# Fitting a minibinder to an acidic helical surface

A surface crowded with aspartate and glutamate poses an awkward chemical problem. Carboxylates are well solvated, so a binder that covers them must replace the water it displaces with suitably placed polar groups. The site here, on a DUF7832 domain-containing protein from Rhodopirellula islandica, mixed such groups with a few nonpolar patches. Every structure and binding outcome below was computed, and nothing was measured.

Target sequence: MKYFDVSWCESEDEMDEQARLFGTILAWAANNQHLSADCVEDNPDVLERVRSRSMDSGMFFADIAYALCDGKICDHDFTDAAQEFMSHYIDKNLKQFADDFYGVRGQELPADDSWDAYDRLAAVFDQRFSDWQAHS

Starting binder, 82 residues: PSAAERAAQRRSAYLHIIAKKDALVERLKERKRRNPGMSREEIDEIIDEFADEMRRDLPDLDREDLEGMLNRQRAKIKRAVR

Predicted starting complex, target first:
């Protein structure tokens, strides 16, 4: 089951914007041990860039989506436990996920990604995960 | 190249490699369905040829960037056709 695929986008600009959005929650998943064992095993270099807070590209979180998931985010990219949350948040409630992202980043995305913006988003994702756990 | 130009080259390279890798994986799955005894060594040779093709297709990409991308894709191809 795919939650997102860059081939659904109509332009390279849309691909990059969507990849930045989903790449941010993928980085959060990496930092919170929500990525599947296969995803972790396949991507040691990418995960080290996330852990060390590398920022070698202004489109860093788009790079994460392309590198970890080939621009396709699937249920098998997450642990079994996290799949239920991801299905809830980034698929069934995509509008809320997008509102959370743009509420932190602004409606026009800045040219460059930052770890400061990620930290604000990660706090929102933490709260969404906690809320979901309390009601599931 | 500038940081912006290098970022654009990386994005373009990812999209190119992923599209070609997806096509290769589909061909390998079909070949394996028709020949379940296809060896790991045969799969490795096909993946090496794919990597050489990507090196030829992407002459302007930074070499360390390209090899990192190819190493990640090699692991993904092997898993997908397991």
């Amino acid at each position: 089951m795919k939650y997102f695929d860059v081939s659904w986008c109509e332009s390279e600009d849309e691909m990059d914007e969507q990849a930045r959005l989903f790449g941010t929650i993928l980085a959060w998943a990496a930092n919170n041990q929500h990525l599947s064992a296969d995803c972790v095993e396949d991507n040691p270099d990418v995960l080290e860039r996330v852990r060390s807070r590398s920022m070698d590209s202004g489109m860093f979180f788009a790079d994460i989506a392309y590198a970890l998931c080939d621009g396709k985010i699937c249920d098998h990219d997450f642990t079994d436990a996290a799949q239920e949350f991801m299905s809830h948040y980034i698929d069934k409630n995509l509008k809320q996920f997008a509102d959370d992202f743009y509420g932190v980043r602004g409606q026009e995305l800045p040219a460059d990604d930052s770890w400061d913006a990620y930290d604000r988003l990660a706090a929102v994702f933490d709260q969404r995960f906690s809320d979901w756990q309390a009601h599931s | 190249p500038s940081a912006a130009e290098r970022a654009a080259q990386r994005r373009s390279a990812y999209l190119h490699i992923i599209a070609k890798k997806d096509a290769l994986v589909e061909r390998l799955k079909e070949r394996k369905r028709r020949n379940p005894g296809m060896s790991r060594e045969e799969i490795d040779e096909i993946i090496d040829e794919f990597a050489d093709e990507m090196r030829r297709d992407l002459p302007d990409l930074d070499r360390e960037d390209l090899e990192g991308m190819l190493n990640r894709q090699r692991a993904k191809i092997k898993r997908a056709v397991r």

The binder faced the site with its first and third helices. Each variant was compared with the parent sequence, meaning the best design up to that point. All edits were made in the binder.

## Gln73→Ala

Gln73, in the third helix, hydrogen-bonded to target Asp70. When it became alanine, predicted binding got better, and the edit was carried forward. Ala73 made no lasting contact, but binder Arg72 now packed against target Asn43, and binder Ala75 against target Asp42. The smaller, helix-favoring residue may have let this helix settle more closely.

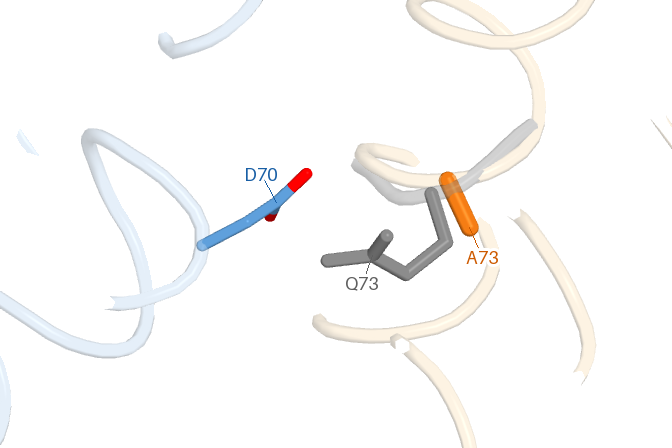
Gln73→Ala beside target Asp70, with the old side chain in gray, the new one in orange and target residues in blue. Each close-up shows one of several predicted models, with close polar atoms joined by dashes; the text goes by what most predictions agree on, which may be fewer bonds.

## Arg79→Asn

Near the end of the third helix, Arg79 formed salt bridges with target Asp38, Glu41 and Asp42. When asparagine was introduced, predicted binding was greatly weakened. The variant had no reliable bound arrangement. A short, neutral amide probably could neither span this acidic cluster nor offset its charge.

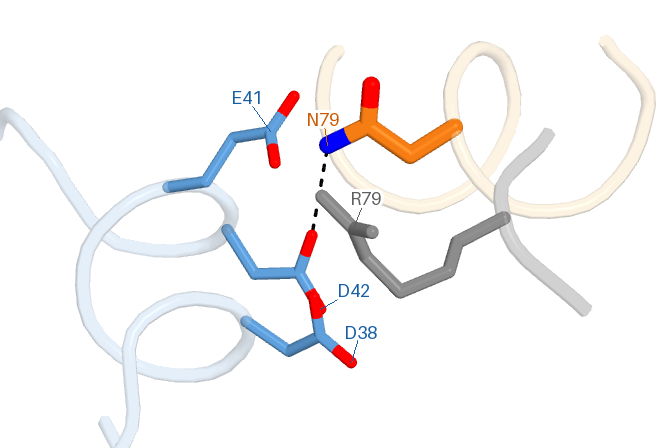
Arg79→Asn with target Asp38, Glu41 and Asp42.

## Arg72→Met

Arg72, also in the third helix, lay against target Asn43, Asp45 and Val46 and formed a salt bridge with Asp45. Methionine here made a likely poorer binder than the parent sequence. Met72 packed on target Ala67 instead, and binder Lys76 lost its hydrogen bond to the backbone of target Leu68. Methionine resembles arginine's greasy stem, so the missing charged tip was a plausible cause.

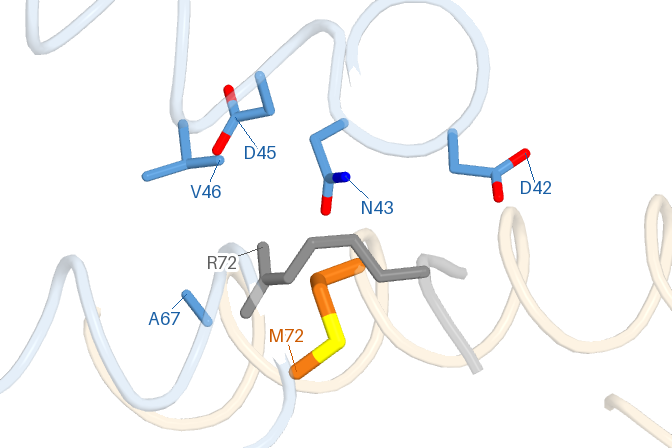
Arg72→Met with target Asp42, Asn43, Asp45, Val46 and Ala67.

## Lys76→Met

One helical turn along, Lys76 hydrogen-bonded to target Asn43 and to the backbone of Ala67 and Leu68, formed a salt bridge with Asp70, and packed against Asp42 and Asp70. With methionine in its place, computed binding got much worse. No convincing complex emerged. Methionine has similar reach but donates no side-chain hydrogen bonds, which probably left these oxygens without a partner.

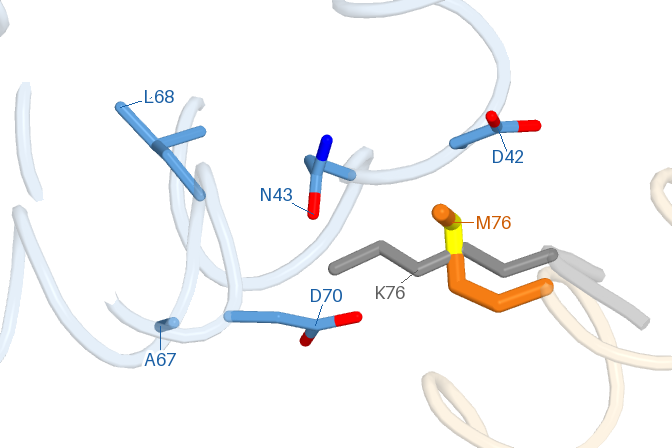
Lys76→Met with target Asp42, Asn43, Ala67, Leu68 and Asp70.

## Ile18→Leu and Arg79→His

Ile18, in the first helix, rested on target Asp70, while Arg79 engaged target Asp38, Glu41 and Asp42. When leucine and histidine replaced them, predicted binding was sharply weakened. The binder's placement became uncertain. Histidine is short and mostly neutral, so the result resembled that of Asn79, although the leucine could also have contributed.

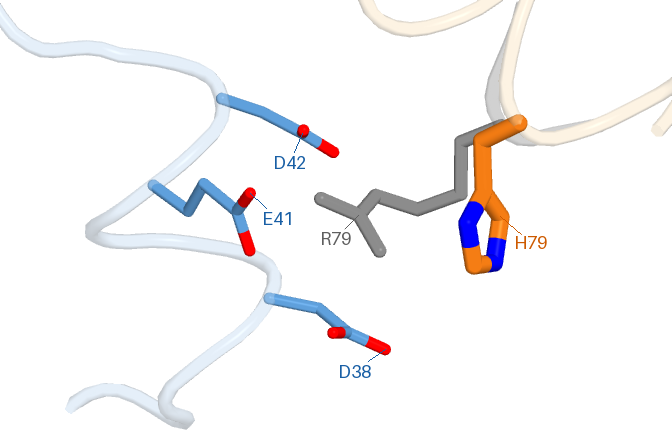
Arg79→His with target Asp38, Glu41 and Asp42.

## Arg11→Phe and Arg72→His

Arg11, in the first helix, paired with target Glu12 and Asp16 and packed on Tyr66, while Arg72 paired with target Asp45. Phenylalanine and histidine at these positions gave a likely far poorer binder. No dependable binding mode was found. Stripping positive charge from both helices was the probable cause, but the two edits could not be weighed separately.

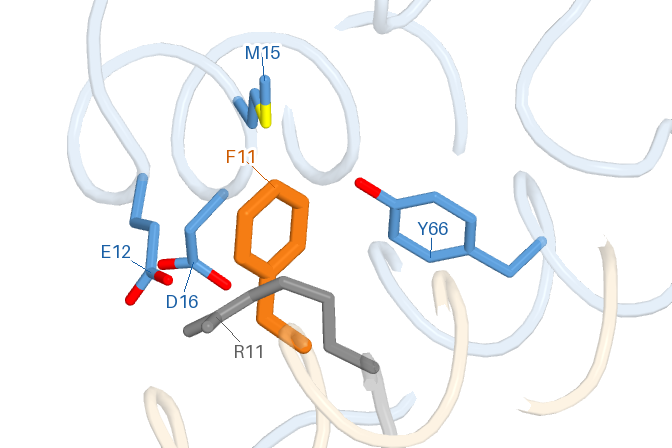
Arg11→Phe with target Glu12, Met15, Asp16 and Tyr66.

## Lys20→Arg

Lys20 sat in the first helix without a steady target contact. On changing it to arginine, predicted binding got better, and this variant became the parent sequence. Arg20 also stayed clear of the target, so contacts did not explain the gain. Arginine's somewhat greater preference for helices may have helped.

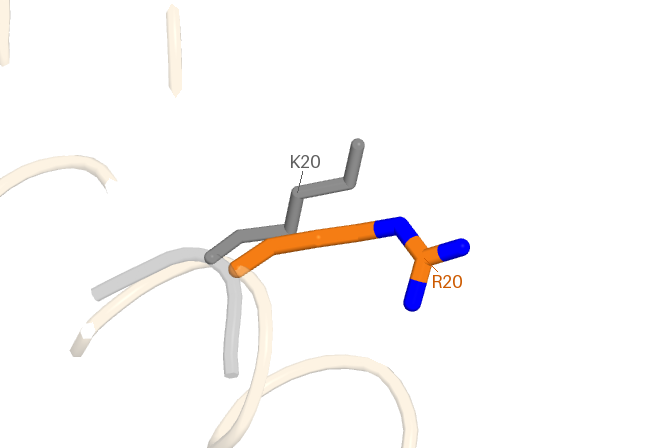
Lys20→Arg, with no target residue near enough to draw.

## Gly68→Ala

Gly68, in the third helix, only grazed target Asp45. When alanine was introduced, modelled binding was greatly weakened. Ala68 still just brushed Asp45, but binder Arg72 left target Asp45 and Val46 for Ala67 and Asp70. In this parent sequence, the added methyl group may have tipped the arginine into a less useful position.

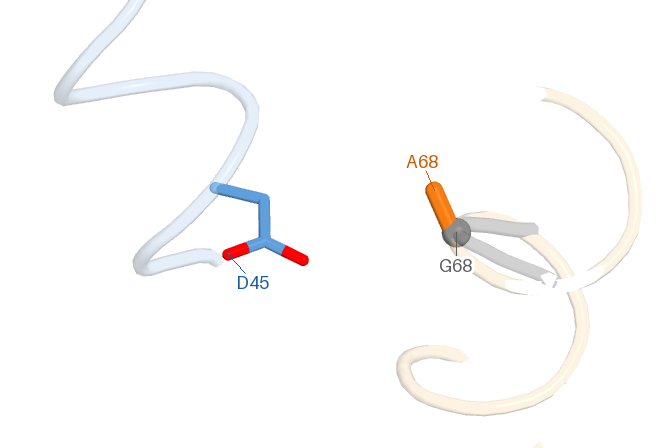
Gly68→Ala beside target Asp45.

## Tyr14→Arg

Tyr14, in the first helix, packed on target Tyr66 and Ala67. Arginine here made a likely much poorer binder. Arg14 kept that packing but came close to the similarly charged target Arg49. The binder shifted, with its Arg10 losing the salt bridge to target Asp63 and its Arg11 losing the one to Glu12, though each found another aspartate. Local repulsion and loss of the aromatic ring may have outweighed any attraction to the acidic surface.

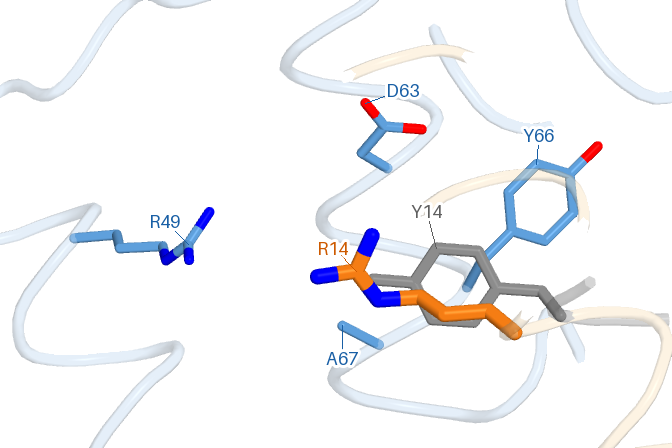
Tyr14→Arg with target Arg49, Asp63, Tyr66 and Ala67.

## Lys76→Asn

Lys76 still linked target Asn43, Asp70 and the backbone of Ala67 and Leu68. With asparagine there, predicted binding got far worse. The complex could not be modelled with confidence. Asparagine can donate hydrogen bonds, but it probably lacked the length and charge to serve these partners together.

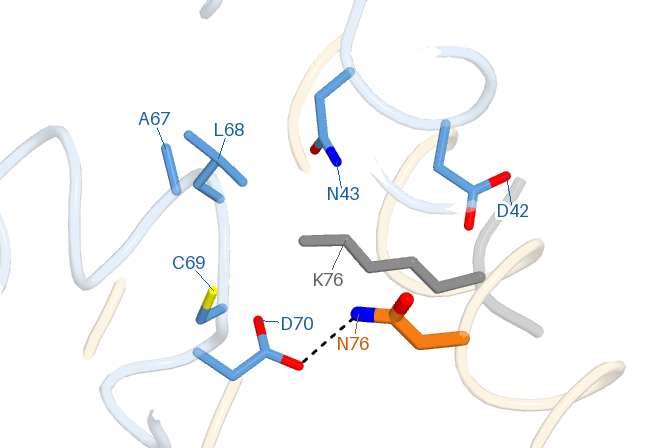
Lys76→Asn with target Asp42, Asn43, Ala67, Leu68, Cys69 and Asp70.

## Lys76→Phe

The same lysine, with its polar network and its packing on target Asp42, was next replaced by phenylalanine. Computed binding was severely weakened, and again no trustworthy complex appeared. A bulky nonpolar ring offers little to a cluster of oxygens. Methionine, asparagine and phenylalanine all lack a positive charge, the simplest explanation for their shared outcome.

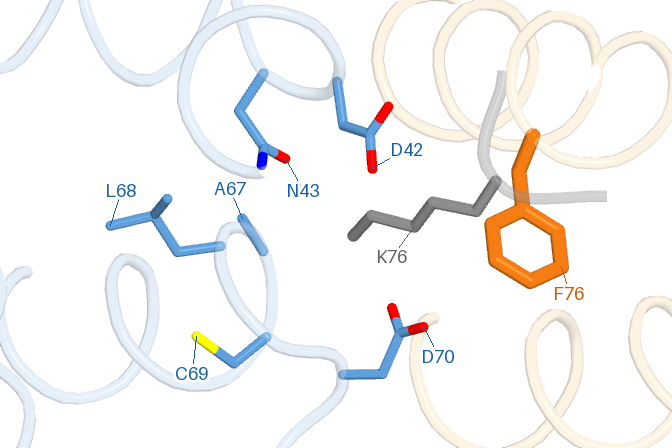
Lys76→Phe with target Asp42, Asn43, Ala67, Leu68, Cys69 and Asp70.

## Ala19→Pro and Leu61→Val

Neither Ala19, in the first helix, nor Leu61, in a loop, made steady contact with the target. Proline and valine together gave a likely better binder, and both were carried forward. The new residues also stayed off the target. However, binder Tyr14 gained a hydrogen bond to target Asp63, and binder Arg10 gained a salt bridge to Asp56 while nearing Arg49. Binder Arg11 stopped packing on target Tyr66. Proline often bends a helix and may have repositioned this one, but neither edit was tested alone.

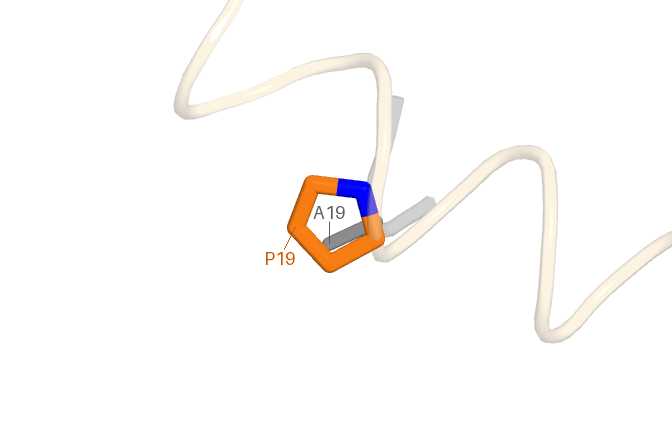
Ala19→Pro, with no target residue near enough to draw.

## His16→Tyr

His16, in the first helix, had no lasting target partner. With tyrosine there, predicted binding stayed about where it was, and the parent sequence was kept. Tyr16 made no steady contact either. Binder Tyr14 lost its hold on target Asp63, suggesting that this contact was not essential by itself.

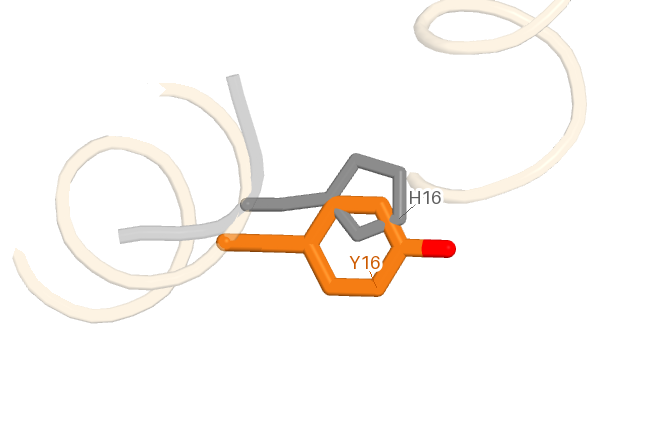
His16→Tyr, with no target residue within drawing range.

## Met38→Leu

Met38 lay in a binder loop, off the interface. When leucine was introduced, predicted binding was essentially unchanged, and the edit was not kept. Leu38 likewise stayed off the target, as might be expected for a conservative nonpolar swap.

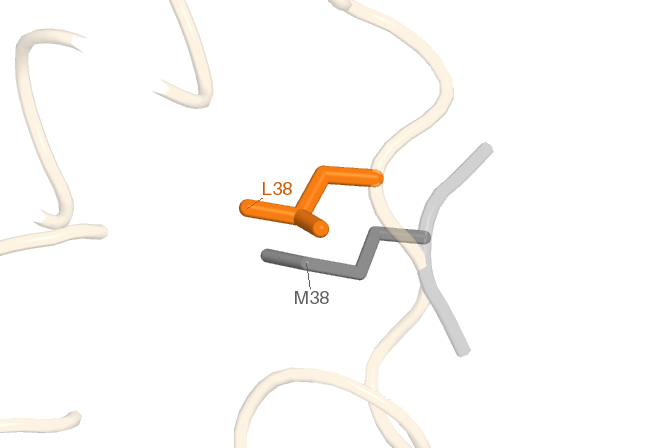
Met38→Leu, with no target residue close enough to show.

## Gly68→Ala in the Pro19 and Val61 background

Gly68 still just skimmed target Asp45. This time, alanine gave a binder likely on par with the parent sequence, which was retained. Ala68 kept the marginal contact. Binder Ala75 lost its packing on target Asp42 and binder Lys76 its salt bridge to Asp70, but binder Arg72 held on to target Asp45. The cost of the methyl group therefore seemed to depend on the background, perhaps through whether that arginine moved.

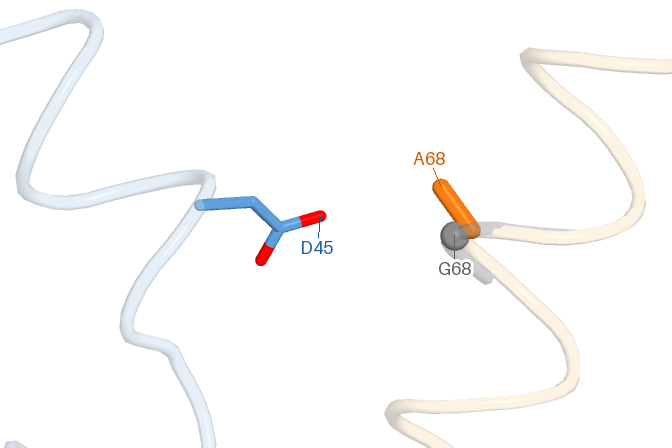
Gly68→Ala next to target Asp45.

## Ala23→Arg

Ala23, in the first helix, made no steady target contact. On changing it to arginine, computed binding stayed much the same, and the edit was set aside. Arg23 found no target partner, suggesting that extra positive charge did little without a carboxylate in reach.

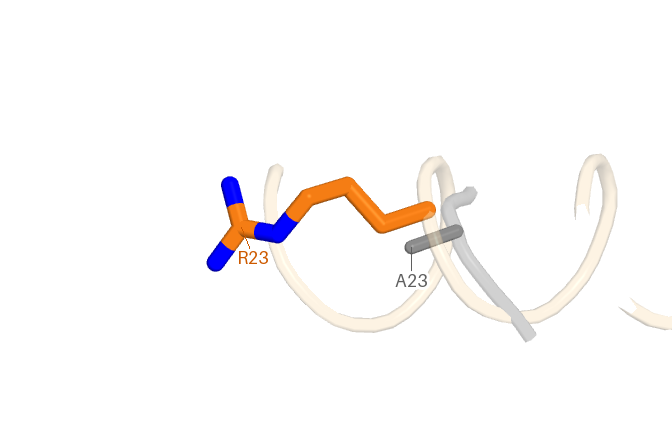
Ala23→Arg, with no target residue near enough to draw.

## Phe50→Trp

Phe50 belonged to the second helix and had no steady contact with the target. When tryptophan was introduced, predicted binding was left about the same, so the parent sequence stood. The larger ring also stayed off the interface and was apparently accommodated.

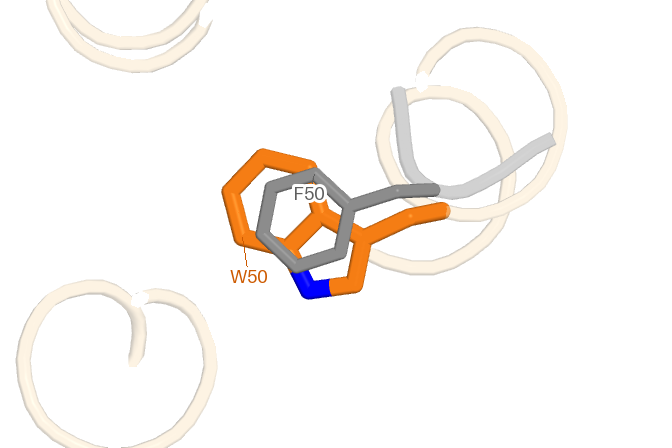
Phe50→Trp, with no target residue within drawing range.

## Arg72→Glu and Arg79→Met

Arg72 paired with target Asp45 and hydrogen-bonded to the Ala67 backbone, while Arg79 bridged target Asp38, Glu41 and Asp42. Glutamate and methionine in their places made a likely far poorer binder. Glu72 packed on target Val46 and formed a salt bridge with Arg49, and Met79 packed on target Glu41 and Asp42. Binder Arg10 and Tyr14 lost their bonds to target Asp56 and Asp63, respectively. The new ion pair apparently could not repay the lost ones, though neither edit could be blamed alone.

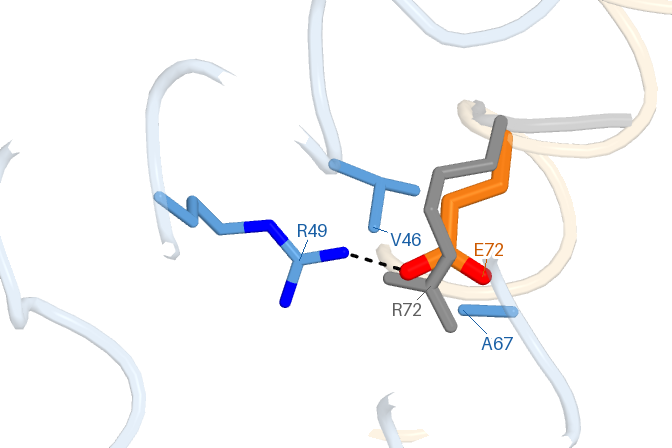
Arg72→Glu with target Val46, Arg49 and Ala67, with the old binder superimposed on the new pose.

## What the target wanted from a binder

The best design combined Ala19→Pro, Lys20→Arg, Leu61→Val and Gln73→Ala. It had a confidently modelled interface and was predicted to bind far better than the start, although none of its new side chains steadily touched the target.

Final binder: PSAAERAAQRRSAYLHIIPRKDALVERLKERKRRNPGMSREEIDEIIDEFADEMRRDLPDVDREDLEGMLNRARAKIKRAVR

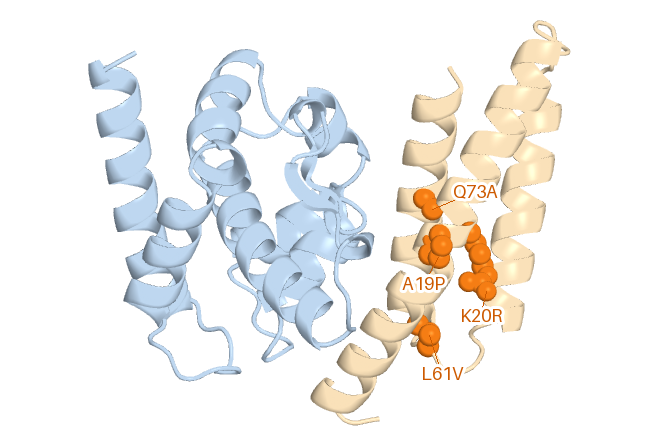
The whole final complex, with the target in pale blue, the binder in pale orange and the side chains that differ from the start as orange spheres.

On the third helix, the predictions favored long, positive side chains: Lys76 for target Asn43, Asp70 and the Ala67 and Leu68 backbone, Arg79 for target Asp38, Glu41 and Asp42, and Arg72 for target Asp45. Beside them, alanine was preferred to glutamine at binder position 73, and glycine was the safer choice at 68.

On the first helix, they favored tyrosine over arginine at position 14, against target Tyr66 and Ala67. Binder Arg11 paired with target Glu12 and Asp16, but was only edited alongside another residue. Binder Arg10, Lys21 and Asp22 supplied salt bridges and Leu15 and Ile18 supplied packing, though none was tested individually.

The predictions argued against replacing the third helix's charged anchors with neutral side chains, and against a positive charge at position 14, near target Arg49. They favored preserving the existing charge pairs and seeking gains in the residues that might position them.